# Designing a nanobody against a DUF1844 domain-containing protein

A methionine, with its long, flexible, nonpolar side chain, lies at the heart of a largely helical site on a DUF1844 domain-containing protein from an Omnitrophica bacterium. This protein is the target, and the binder is a nanobody (VHH) with three binding loops, CDR1 to CDR3.

Target sequence: MMDQENQKKVDENWKNQVNKEKKESVDSNDVYHQPTFSIFLSSLGMQAMIAMGKLENPLTKKSETNFEQARFLIDTLGVIEQKTRNNLNPEEKTLLEEYLYNLRMMYIELKKSTND

Starting nanobody: QVQLVESGGGLVRTGGSLRLSCAASGSKFIFLIHKWYRQAPGLQREWIATINILYPPSYASSVEGRFTGSRENEETVYLYLNNLEPEDTAVYYCEVFDLRSLKDYWGQGTQVTVSS

Predicted starting complex, target first:
Amino acid sequence: MMDQENQKKVDENWKNQVNKEKKESVDSNDVYHQPTFSIFLSSLGMQAMIAMGKLENPLTKKSETNFEQARFLIDTLGVIEQKTRNNLNPEEKTLLEEYLYNLRMMYIELKKSTND
Amino acid sequence: QVQLVESGGGLVRTGGSLRLSCAASGSKFIFLIHKWYRQAPGLQREWIATINILYPPSYASSVEGRFTGSRENEETVYLYLNNLEPEDTAVYYCEVFDLRSLKDYWGQGTQVTVSS
């Protein structure tokens, strides 16, 4: 059985560290968005879109394509779908299914355009 | 489908400030990438900022340090224009890319005029 007192200390230290970082933020007007499953999915989809050249890379500010990476990221979303079956609420399930469909279709359409 | 409402433009003196807003509805905020562009008379449209939930905001070098993007609620992205110069006079556009539907949406633009 996990030591509840030590777990509480770690949880409190984490909370204090996050609060300290929020107070030190220069941009105090921004709303912090708690990570959710939907935000996690958005991050992978965004990376896939960057790899397909549909969004600029935020670090380089340029559009570049890497279809191998795009396929890997889309396939990773597929693995997530398999591993989360029967553990998603209806909204999350519908969202993941629609997102996979849209990303897979875009990949296919772009590959046809490149003759590869 | 995303619907956009832009506002906040106007006439301001050199050194002044304005707050532009881009309210988007019809999709969840977590799927939206907001970009700001501007177009001065006789010039090409210029990208100036990208705001999203996953990465820190990014800015064109011409406005970095003076303009700040902010996500203050789940419906509206703001662009704070500070230390305005006459060269900042332009029509400012909000573009929203929806990561779920993979579609772009554009606002009609809002005029910013900076007087001496």

Structures and outcomes are computed rather than measured, with each substitution's effect inferred from how a model rates the predicted interface.

Each candidate is made from, and compared with, the current lead, initially the starting nanobody. Numbering is sequential along each chain, not by an antibody scheme. Target residues are marked as such, and all others belong to the nanobody.

## Asn52Ser/Ile53Leu/Ser58Thr

What do three conservative substitutions in CDR2 do?

Result: Predicted binding is about the same, so the lead stays. Leu53 rests against target His33 and Ile39, as isoleucine does. Ser52 gives up a faint contact with target Met46, Thr58 only grazes target Pro58 and Lys61, and Phe31 leaves target Ser42.

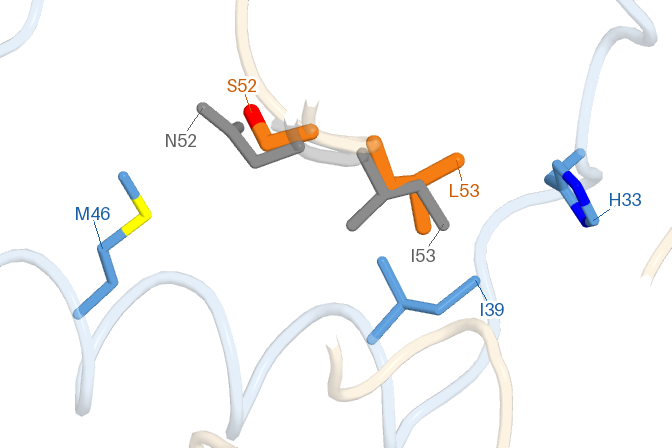
Ile53Leu and Asn52Ser, with old side chains in gray, new ones in orange, and target His33, Ile39 and Met46 in blue. Each close-up shows one of several predicted models, with close polar atoms joined by dashes; the description keeps to bonds found in a majority of the models.

## Tyr55Phe

Does the hydroxyl on this CDR2 ring matter?

Result: The candidate is predicted to bind much like the current lead and is set aside. Either ring lies against target Met46 and Pro58, suggesting that the hydroxyl adds little. Phe31 again loses target Ser42.

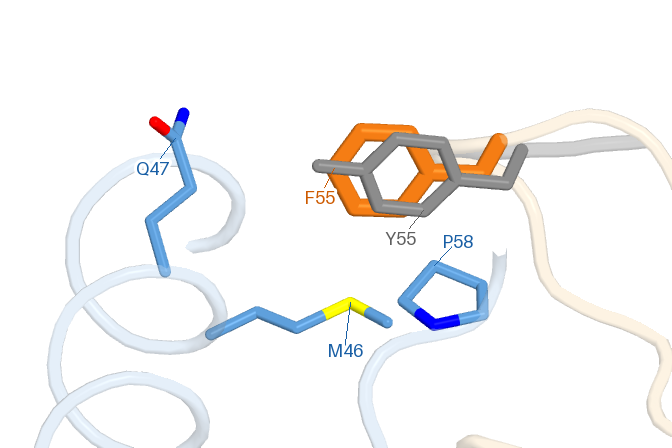
Tyr55Phe beside target Met46, Gln47 and Pro58.

## Ile30Val/Phe31Glu/Leu99Phe/Leu102Gly

What happens when nonpolar residues in CDR1 and CDR3 change together?

Result: Modelled binding holds level, and the lead is unchanged. Val30 keeps target Ile39 but loses target Ser38 and Ser42, while Glu31 and Gly102 have no lasting partners. Phe99 extends beyond target Met46 to target Met49, Leu55 and Tyr99, so gains and losses may cancel.

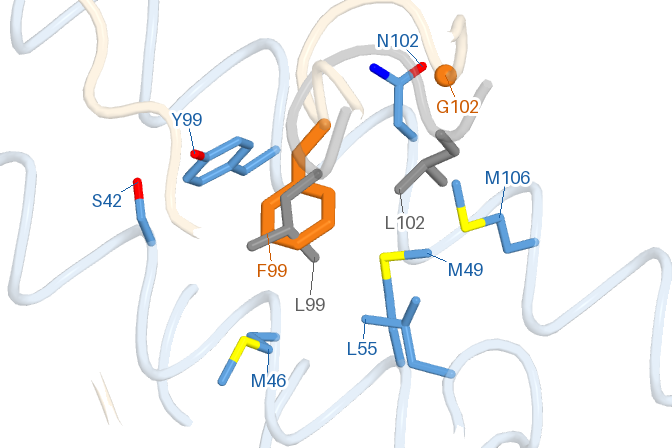
Leu99Phe and Leu102Gly among target Met46, Met49, Leu55, Tyr99, Asn102 and Met106.

## Ser58Thr

What does an extra methyl group in CDR2 do on its own?

Result: It makes no clear difference to predicted binding and is not kept. Serine brushes target Lys61, and threonine adds only a glancing touch on target Pro58.

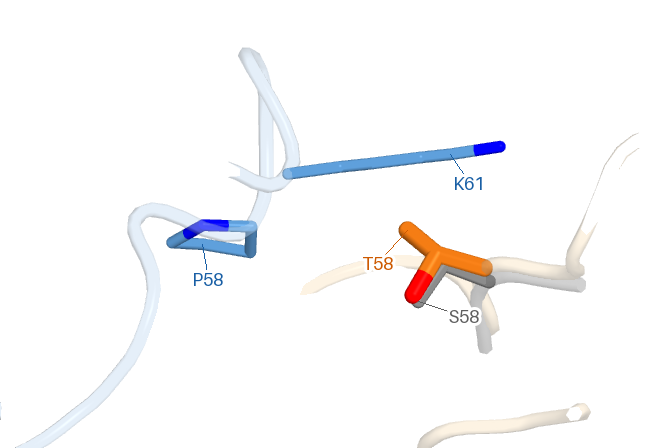
Ser58Thr near target Pro58 and Lys61.

## Ser101Leu

How does a larger, nonpolar residue fare at this CDR3 position?

Result: Expected binding is similar, and serine stays. Leucine loses serine's light touch on target Asn102 and finds no stable partner for its added bulk. Phe31 also slips off target Ser42.

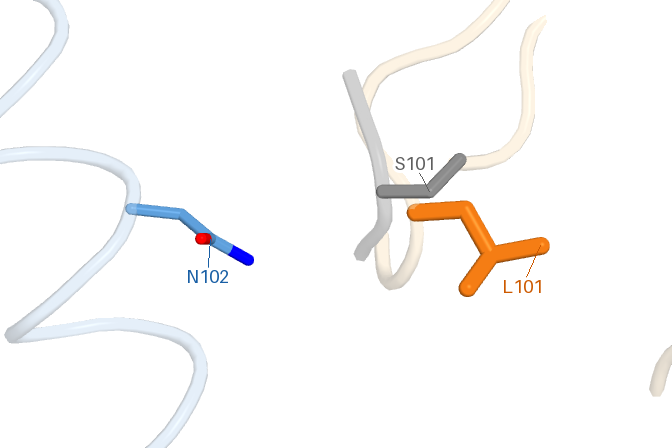
Ser101Leu with target Asn102.

## Tyr55Leu

What follows when a branched chain replaces this CDR2 ring?

Result: The candidate is predicted to bind about as well and is not adopted. Tyrosine sits against target Met46 and Pro58, but the leucine variant cannot be placed reliably, so whether it fills that role is uncertain.

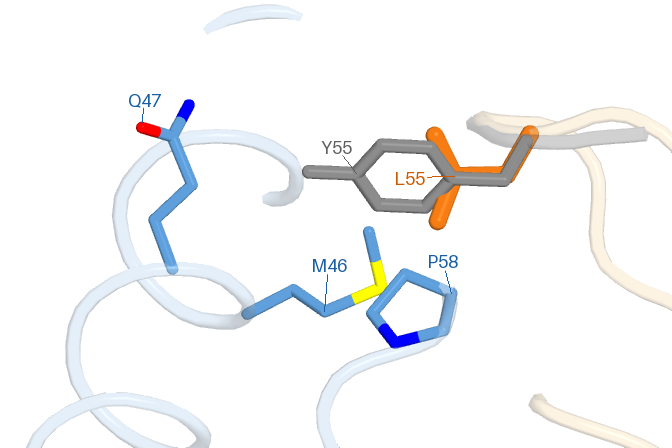
Tyr55Leu with target Met46, Gln47 and Pro58.

## Ile30Pro

What does proline do at this point in CDR1?

Result: The nanobody is predicted to bind better, and this candidate becomes the current lead. Proline keeps isoleucine's contact with target Ser38 and Ile39, though the backbone hydrogen bond to target Ser42 is absent. Neighbouring Phe31 gains target Tyr99. Because proline restricts the backbone, it may hold the loop in a shape that presents Phe31 well.

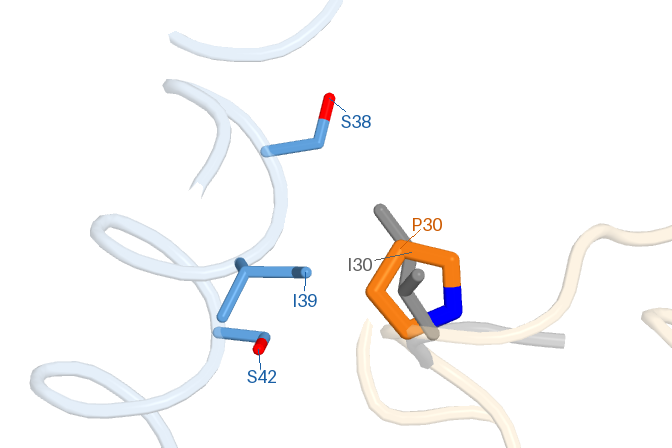
Ile30Pro beside target Ser38, Ile39 and Ser42.

## Ile33Val/Ile53Leu/Leu54Phe

How does reshaping nonpolar side chains in CDR1 and CDR2 play out?

Result: Predicted binding is better, and all three substitutions enter the lead. Phe54 retains leucine's contact with target Ser43 and Met46 and adds target Ile39 and Ser42. Leu53 reaches target Ile39 as well as His33, while Val33 keeps target Met46 but loses target Leu55. The ring's wider coverage of the helix is a plausible cause, although it is not tested alone.

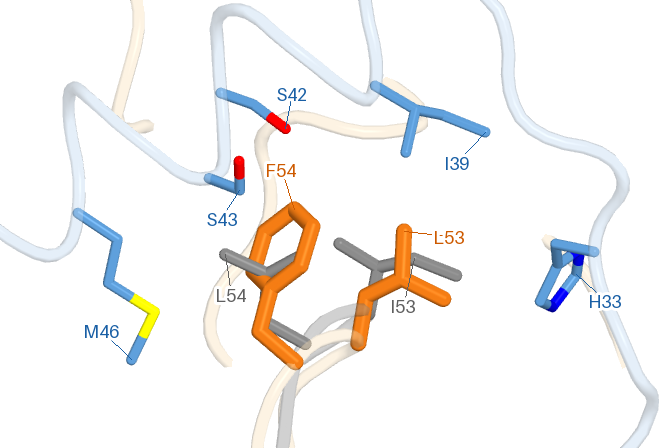
Leu54Phe and Ile53Leu with target His33, Ile39, Ser42, Ser43 and Met46.

## Phe54Arg

What if this CDR2 ring becomes a long, positively charged side chain?

Result: This candidate is predicted to bind worse, so Phe54 stays. Where the ring covers target Ile39, Ser42, Ser43 and Met46, arginine merely skims target Ile39 and Ser43. Val33 loses target Met46 too. The uncharged patch probably offers little to repay burying a charge.

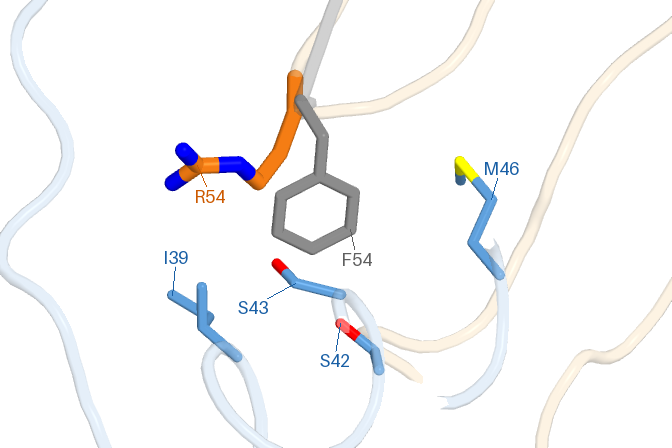
Phe54Arg with target Ile39, Ser42, Ser43 and Met46.

## Phe29Trp/Leu53Phe/Tyr55Arg/Arg100His

What comes of redistributing rings and charges across all three loops?

Result: Computed binding is little changed, and the lead stands. Trp29 and Phe53 keep their predecessors' partners. Arg55 holds target Pro58 but not Met46, and His100 keeps target Leu95 without arginine's salt bridge to target Glu98 or backbone hydrogen bond to target Asn102. Phe31 trades target Leu95 and Tyr99 for target Ile39. New contacts from framework Trp47 to target Glu56 and Lys61 may offset the losses.

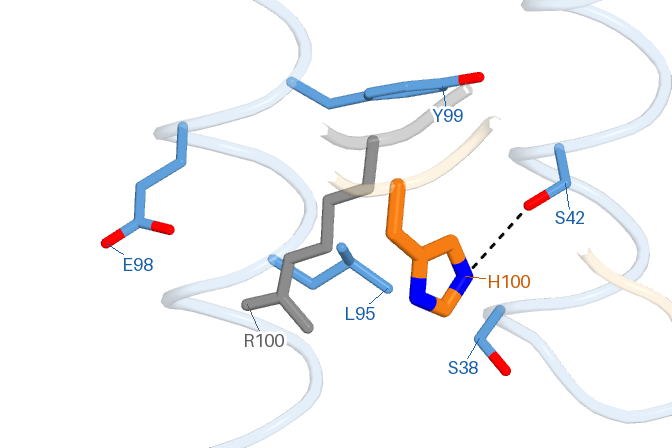
Arg100His with target Leu95, Glu98 and Tyr99.

## Phe29Met/Phe31Met/Phe97Trp

What happens with two methionines in CDR1 and a larger ring in CDR3?

Result: Worse binding is predicted, and the set is dropped. Phe31 nestles among target Ser38, Ser42, Leu95 and Tyr99, whereas Met31 makes no persistent contact. Residue 29 moves from target His33 to target Leu95. Trp97 still meets target Met49 and Leu55, making the loss at position 31 the likeliest, though unproven, cause.

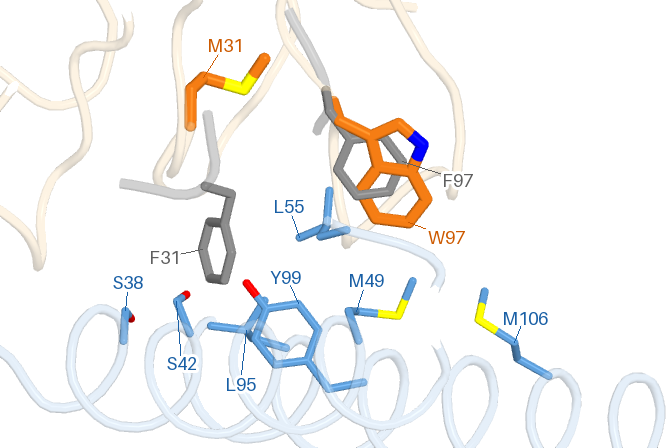
Phe31Met and Phe97Trp with target Ser38, Ser42, Met49, Leu55, Leu95 and Tyr99.

## Phe54Pro/Tyr55Asp/Arg100Val

How do proline and aspartate in CDR2 combine with valine in CDR3?

Result: The combination is predicted to bind worse and is not kept. The nanobody shifts, and positions 54 and 55 both let go of the surface around target Met46. Val100 only brushes target Glu98 and Asn102, without arginine's salt bridge or backbone hydrogen bond. Losing the adjacent rings probably matters, but the effects cannot be separated.

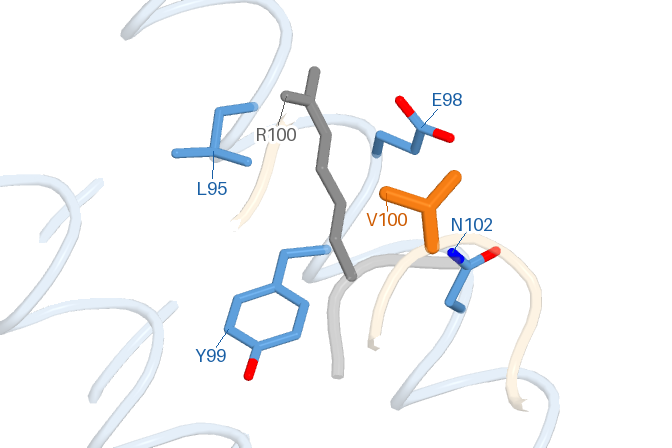
Arg100Val near target Leu95, Glu98, Tyr99 and Asn102.

## Phe54Asp

What does a short, acidic side chain do at this CDR2 position?

Result: Modelled binding is worse, and the lead retains phenylalanine. Aspartate hydrogen-bonds to target Ser43 and still meets target Met46, but loses target Ile39 and Ser42. Phe29 also leaves target His33. The new hydrogen bond apparently cannot replace broad nonpolar coverage.

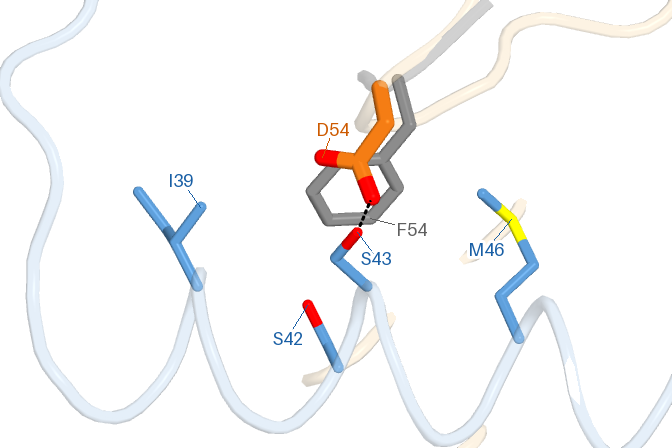
Phe54Asp with target Ile39, Ser42, Ser43 and Met46.

## Leu99Val

How much does one carbon matter at this CDR3 position?

Result: The candidate is predicted to bind far worse, so Leu99 stays. Leucine lies against target Met46, while the valine variant has no dependable modelled placement. Valine is shorter and branches nearer the backbone, so it may lack reach or disturb the loop, but no contacts are available to confirm this.

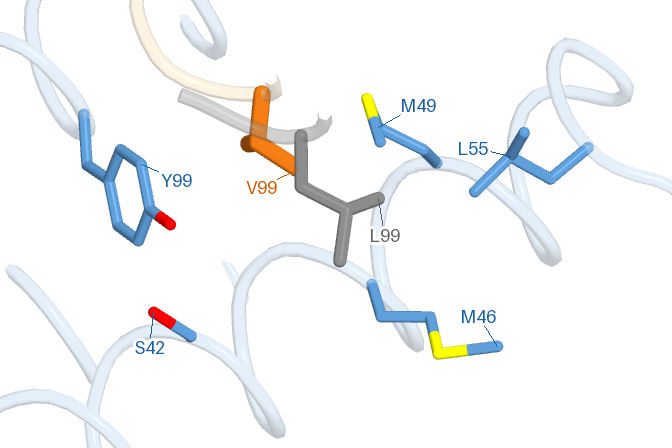
Leu99Val with target Ser42, Met46, Met49, Leu55 and Tyr99.

## Phe29Lys/Lys35Met/Tyr55Phe/Phe97Glu

What if charges change in CDR1 and CDR3 while CDR2 sheds a hydroxyl?

Result: Far worse binding is predicted, and nothing is carried forward. In the current lead, Phe29 meets target His33, Lys35 forms a salt bridge with target Glu56, and Phe97 covers target Met49 and Leu55. The candidate's own placement is too uncertain to interpret. Tyr55Phe alone is neutral in the starting design, which points toward the other substitutions.

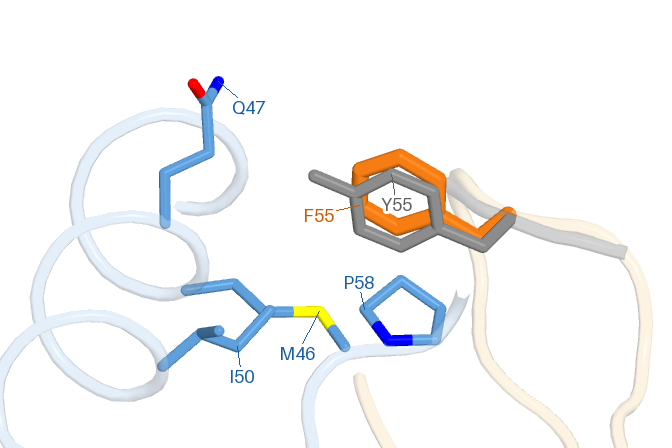
Tyr55Phe, with the variant laid onto the earlier design's pose, beside target Met46, Gln47, Ile50 and Pro58.

## Leu102Gly

What happens when this CDR3 side chain is removed?

Result: The candidate is predicted to bind better and takes over as the current lead. Leucine presses against target Met49, Asn102 and Met106, whereas glycine scarcely reaches the two methionines. Phe29 gains target Ile39, and Arg100 loses target Leu95. These contacts do not readily explain the gain, though glycine may relieve crowding or loop strain.

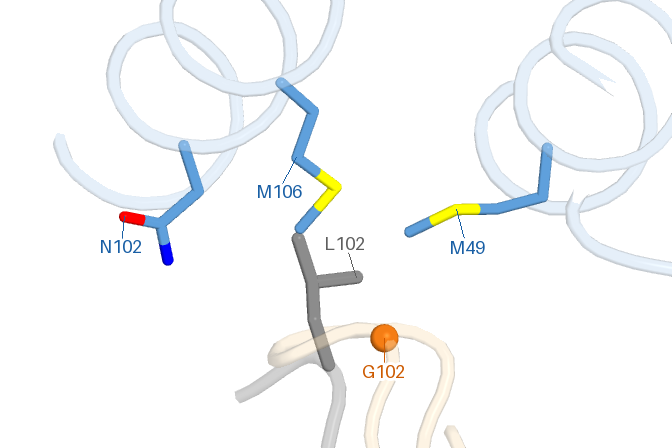
Leu102Gly with target Met49, Asn102 and Met106.

## Lys28Ile/Leu32Pro/Ser101Thr

How do isoleucine and another proline in CDR1 fare alongside threonine in CDR3?

Result: Together they make predicted binding worse, and the lead stays. Ile28 gains target Glu91, residue 32 remains without a stable partner, and residue 101 still grazes target Met106. Phe29 moves from target His33 and Ile39 to target Thr94 and Leu95, and Pro30 loses target Ile39. The added proline may be redirecting CDR1.

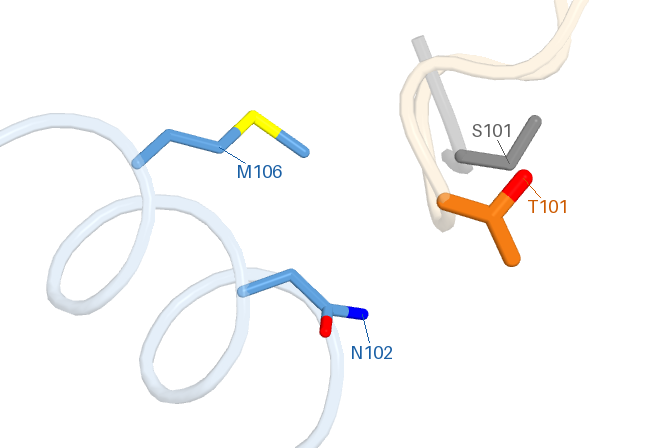
Ser101Thr near target Asn102 and Met106.

## Phe29Ser/Asn52Ser/Ser101Thr

What does a small, hydroxyl-bearing replacement in each loop do?

Result: This set is predicted to bind worse and is left behind. Ser29 loses the ring's hold on target His33 and Ile39. Ser52 meets target Met46 as asparagine does, and Thr101 stays marginal, so the missing ring is the most plausible explanation.

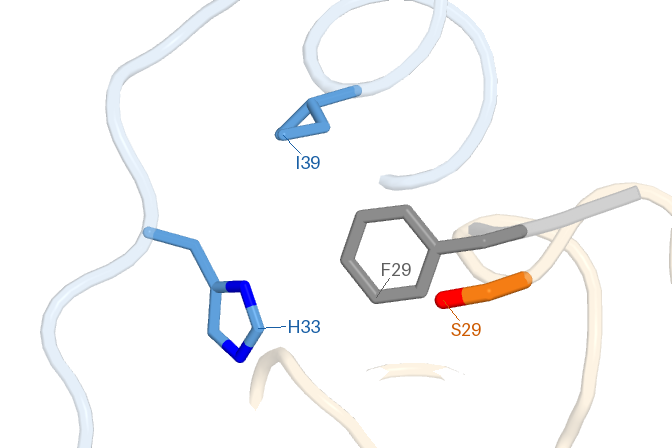
Phe29Ser with target His33 and Ile39.

## Lys28Ile/Asn52Ser/Ser58Thr/Ser101Thr

What happens when these previously seen substitutions, spanning all three loops, come together?

Result: The combination is predicted to bind better and becomes the current lead. Thr58 settles against target Pro58, where serine only brushes target Lys61. Tyr59 gains a backbone hydrogen bond to target Lys61, and Pro30 gains target Ser42. Ile28 has no regular partner, Ser52 keeps target Met46, and Thr101 still skims target Met106. A closer fit around Thr58 may explain the gain, but Ser58Thr alone is neutral in the starting design, so no single substitution earns the credit.

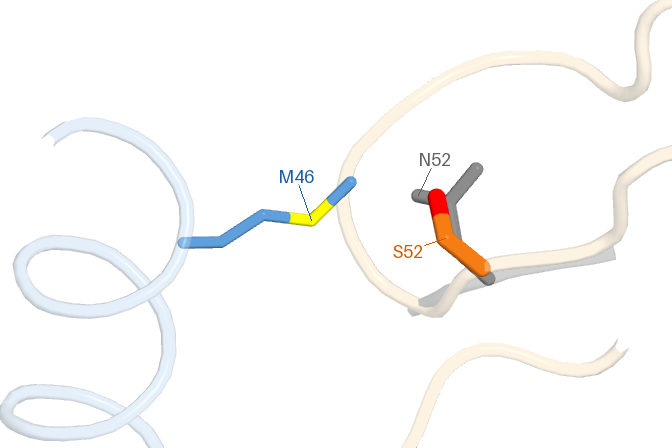
Asn52Ser beside target Met46.

## The final design

This last lead is the best overall and is predicted to bind far better than the starting nanobody, with a confidently modelled interface. It carries Lys28Ile/Ile30Pro/Ile33Val/Asn52Ser/Ile53Leu/Leu54Phe/Ser58Thr/Ser101Thr/Leu102Gly.

Final sequence: QVQLVESGGGLVRTGGSLRLSCAASGSIFPFLVHKWYRQAPGLQREWIATISLFYPPTYASSVEGRFTGSRENEETVYLYLNNLEPEDTAVYYCEVFDLRTGKDYWGQGTQVTVSS

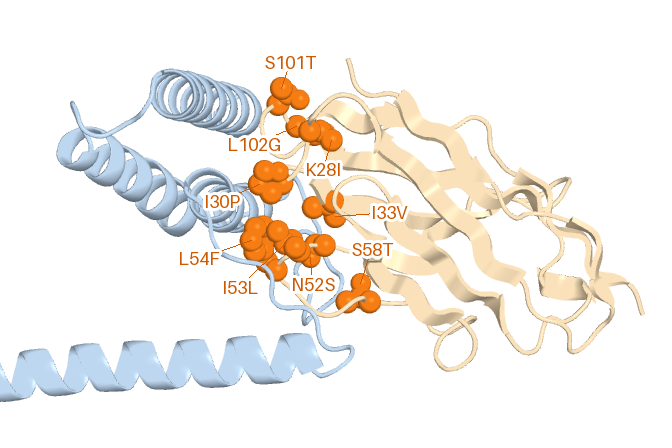
The whole final complex, with the target in pale blue, the nanobody in pale orange and side chains that differ from the start as orange spheres.

## What this target wants from a binder

The predictions favor broad nonpolar coverage around target Met46. Phe54 spans the helix from target Ile39 to Met46, Tyr55 links target Met46, Ile50 and Pro58, and Phe97 and Leu99 extend the cover over target Met49. Position 55 accepts phenylalanine too, while position 99 appears to need at least leucine's reach.

In CDR1, they favor proline at 30 between aromatic residues, with Phe29 against target Ile39 and Phe31 reaching from target Ser38 and Ser42 to target Leu95 and Tyr99. Nearby, Leu53 in CDR2 gives target His33 and Ile39 a nonpolar partner. In CDR3, glycine is preferred to leucine at 102 despite touching less.

Charged side chains find their modelled partners on a target loop, where Lys35 pairs with target Glu56 and framework Glu64 with target Lys61. Backbone hydrogen bonds to target Ser42, Lys61, Tyr99 and Asn102 complete the interface.

The predictions argue against either charge at 54 and especially against valine at 99. Less directly, since the evidence comes from combined substitutions, they discourage proline at 32 or 54 and removing the rings at 29, 31 or 97.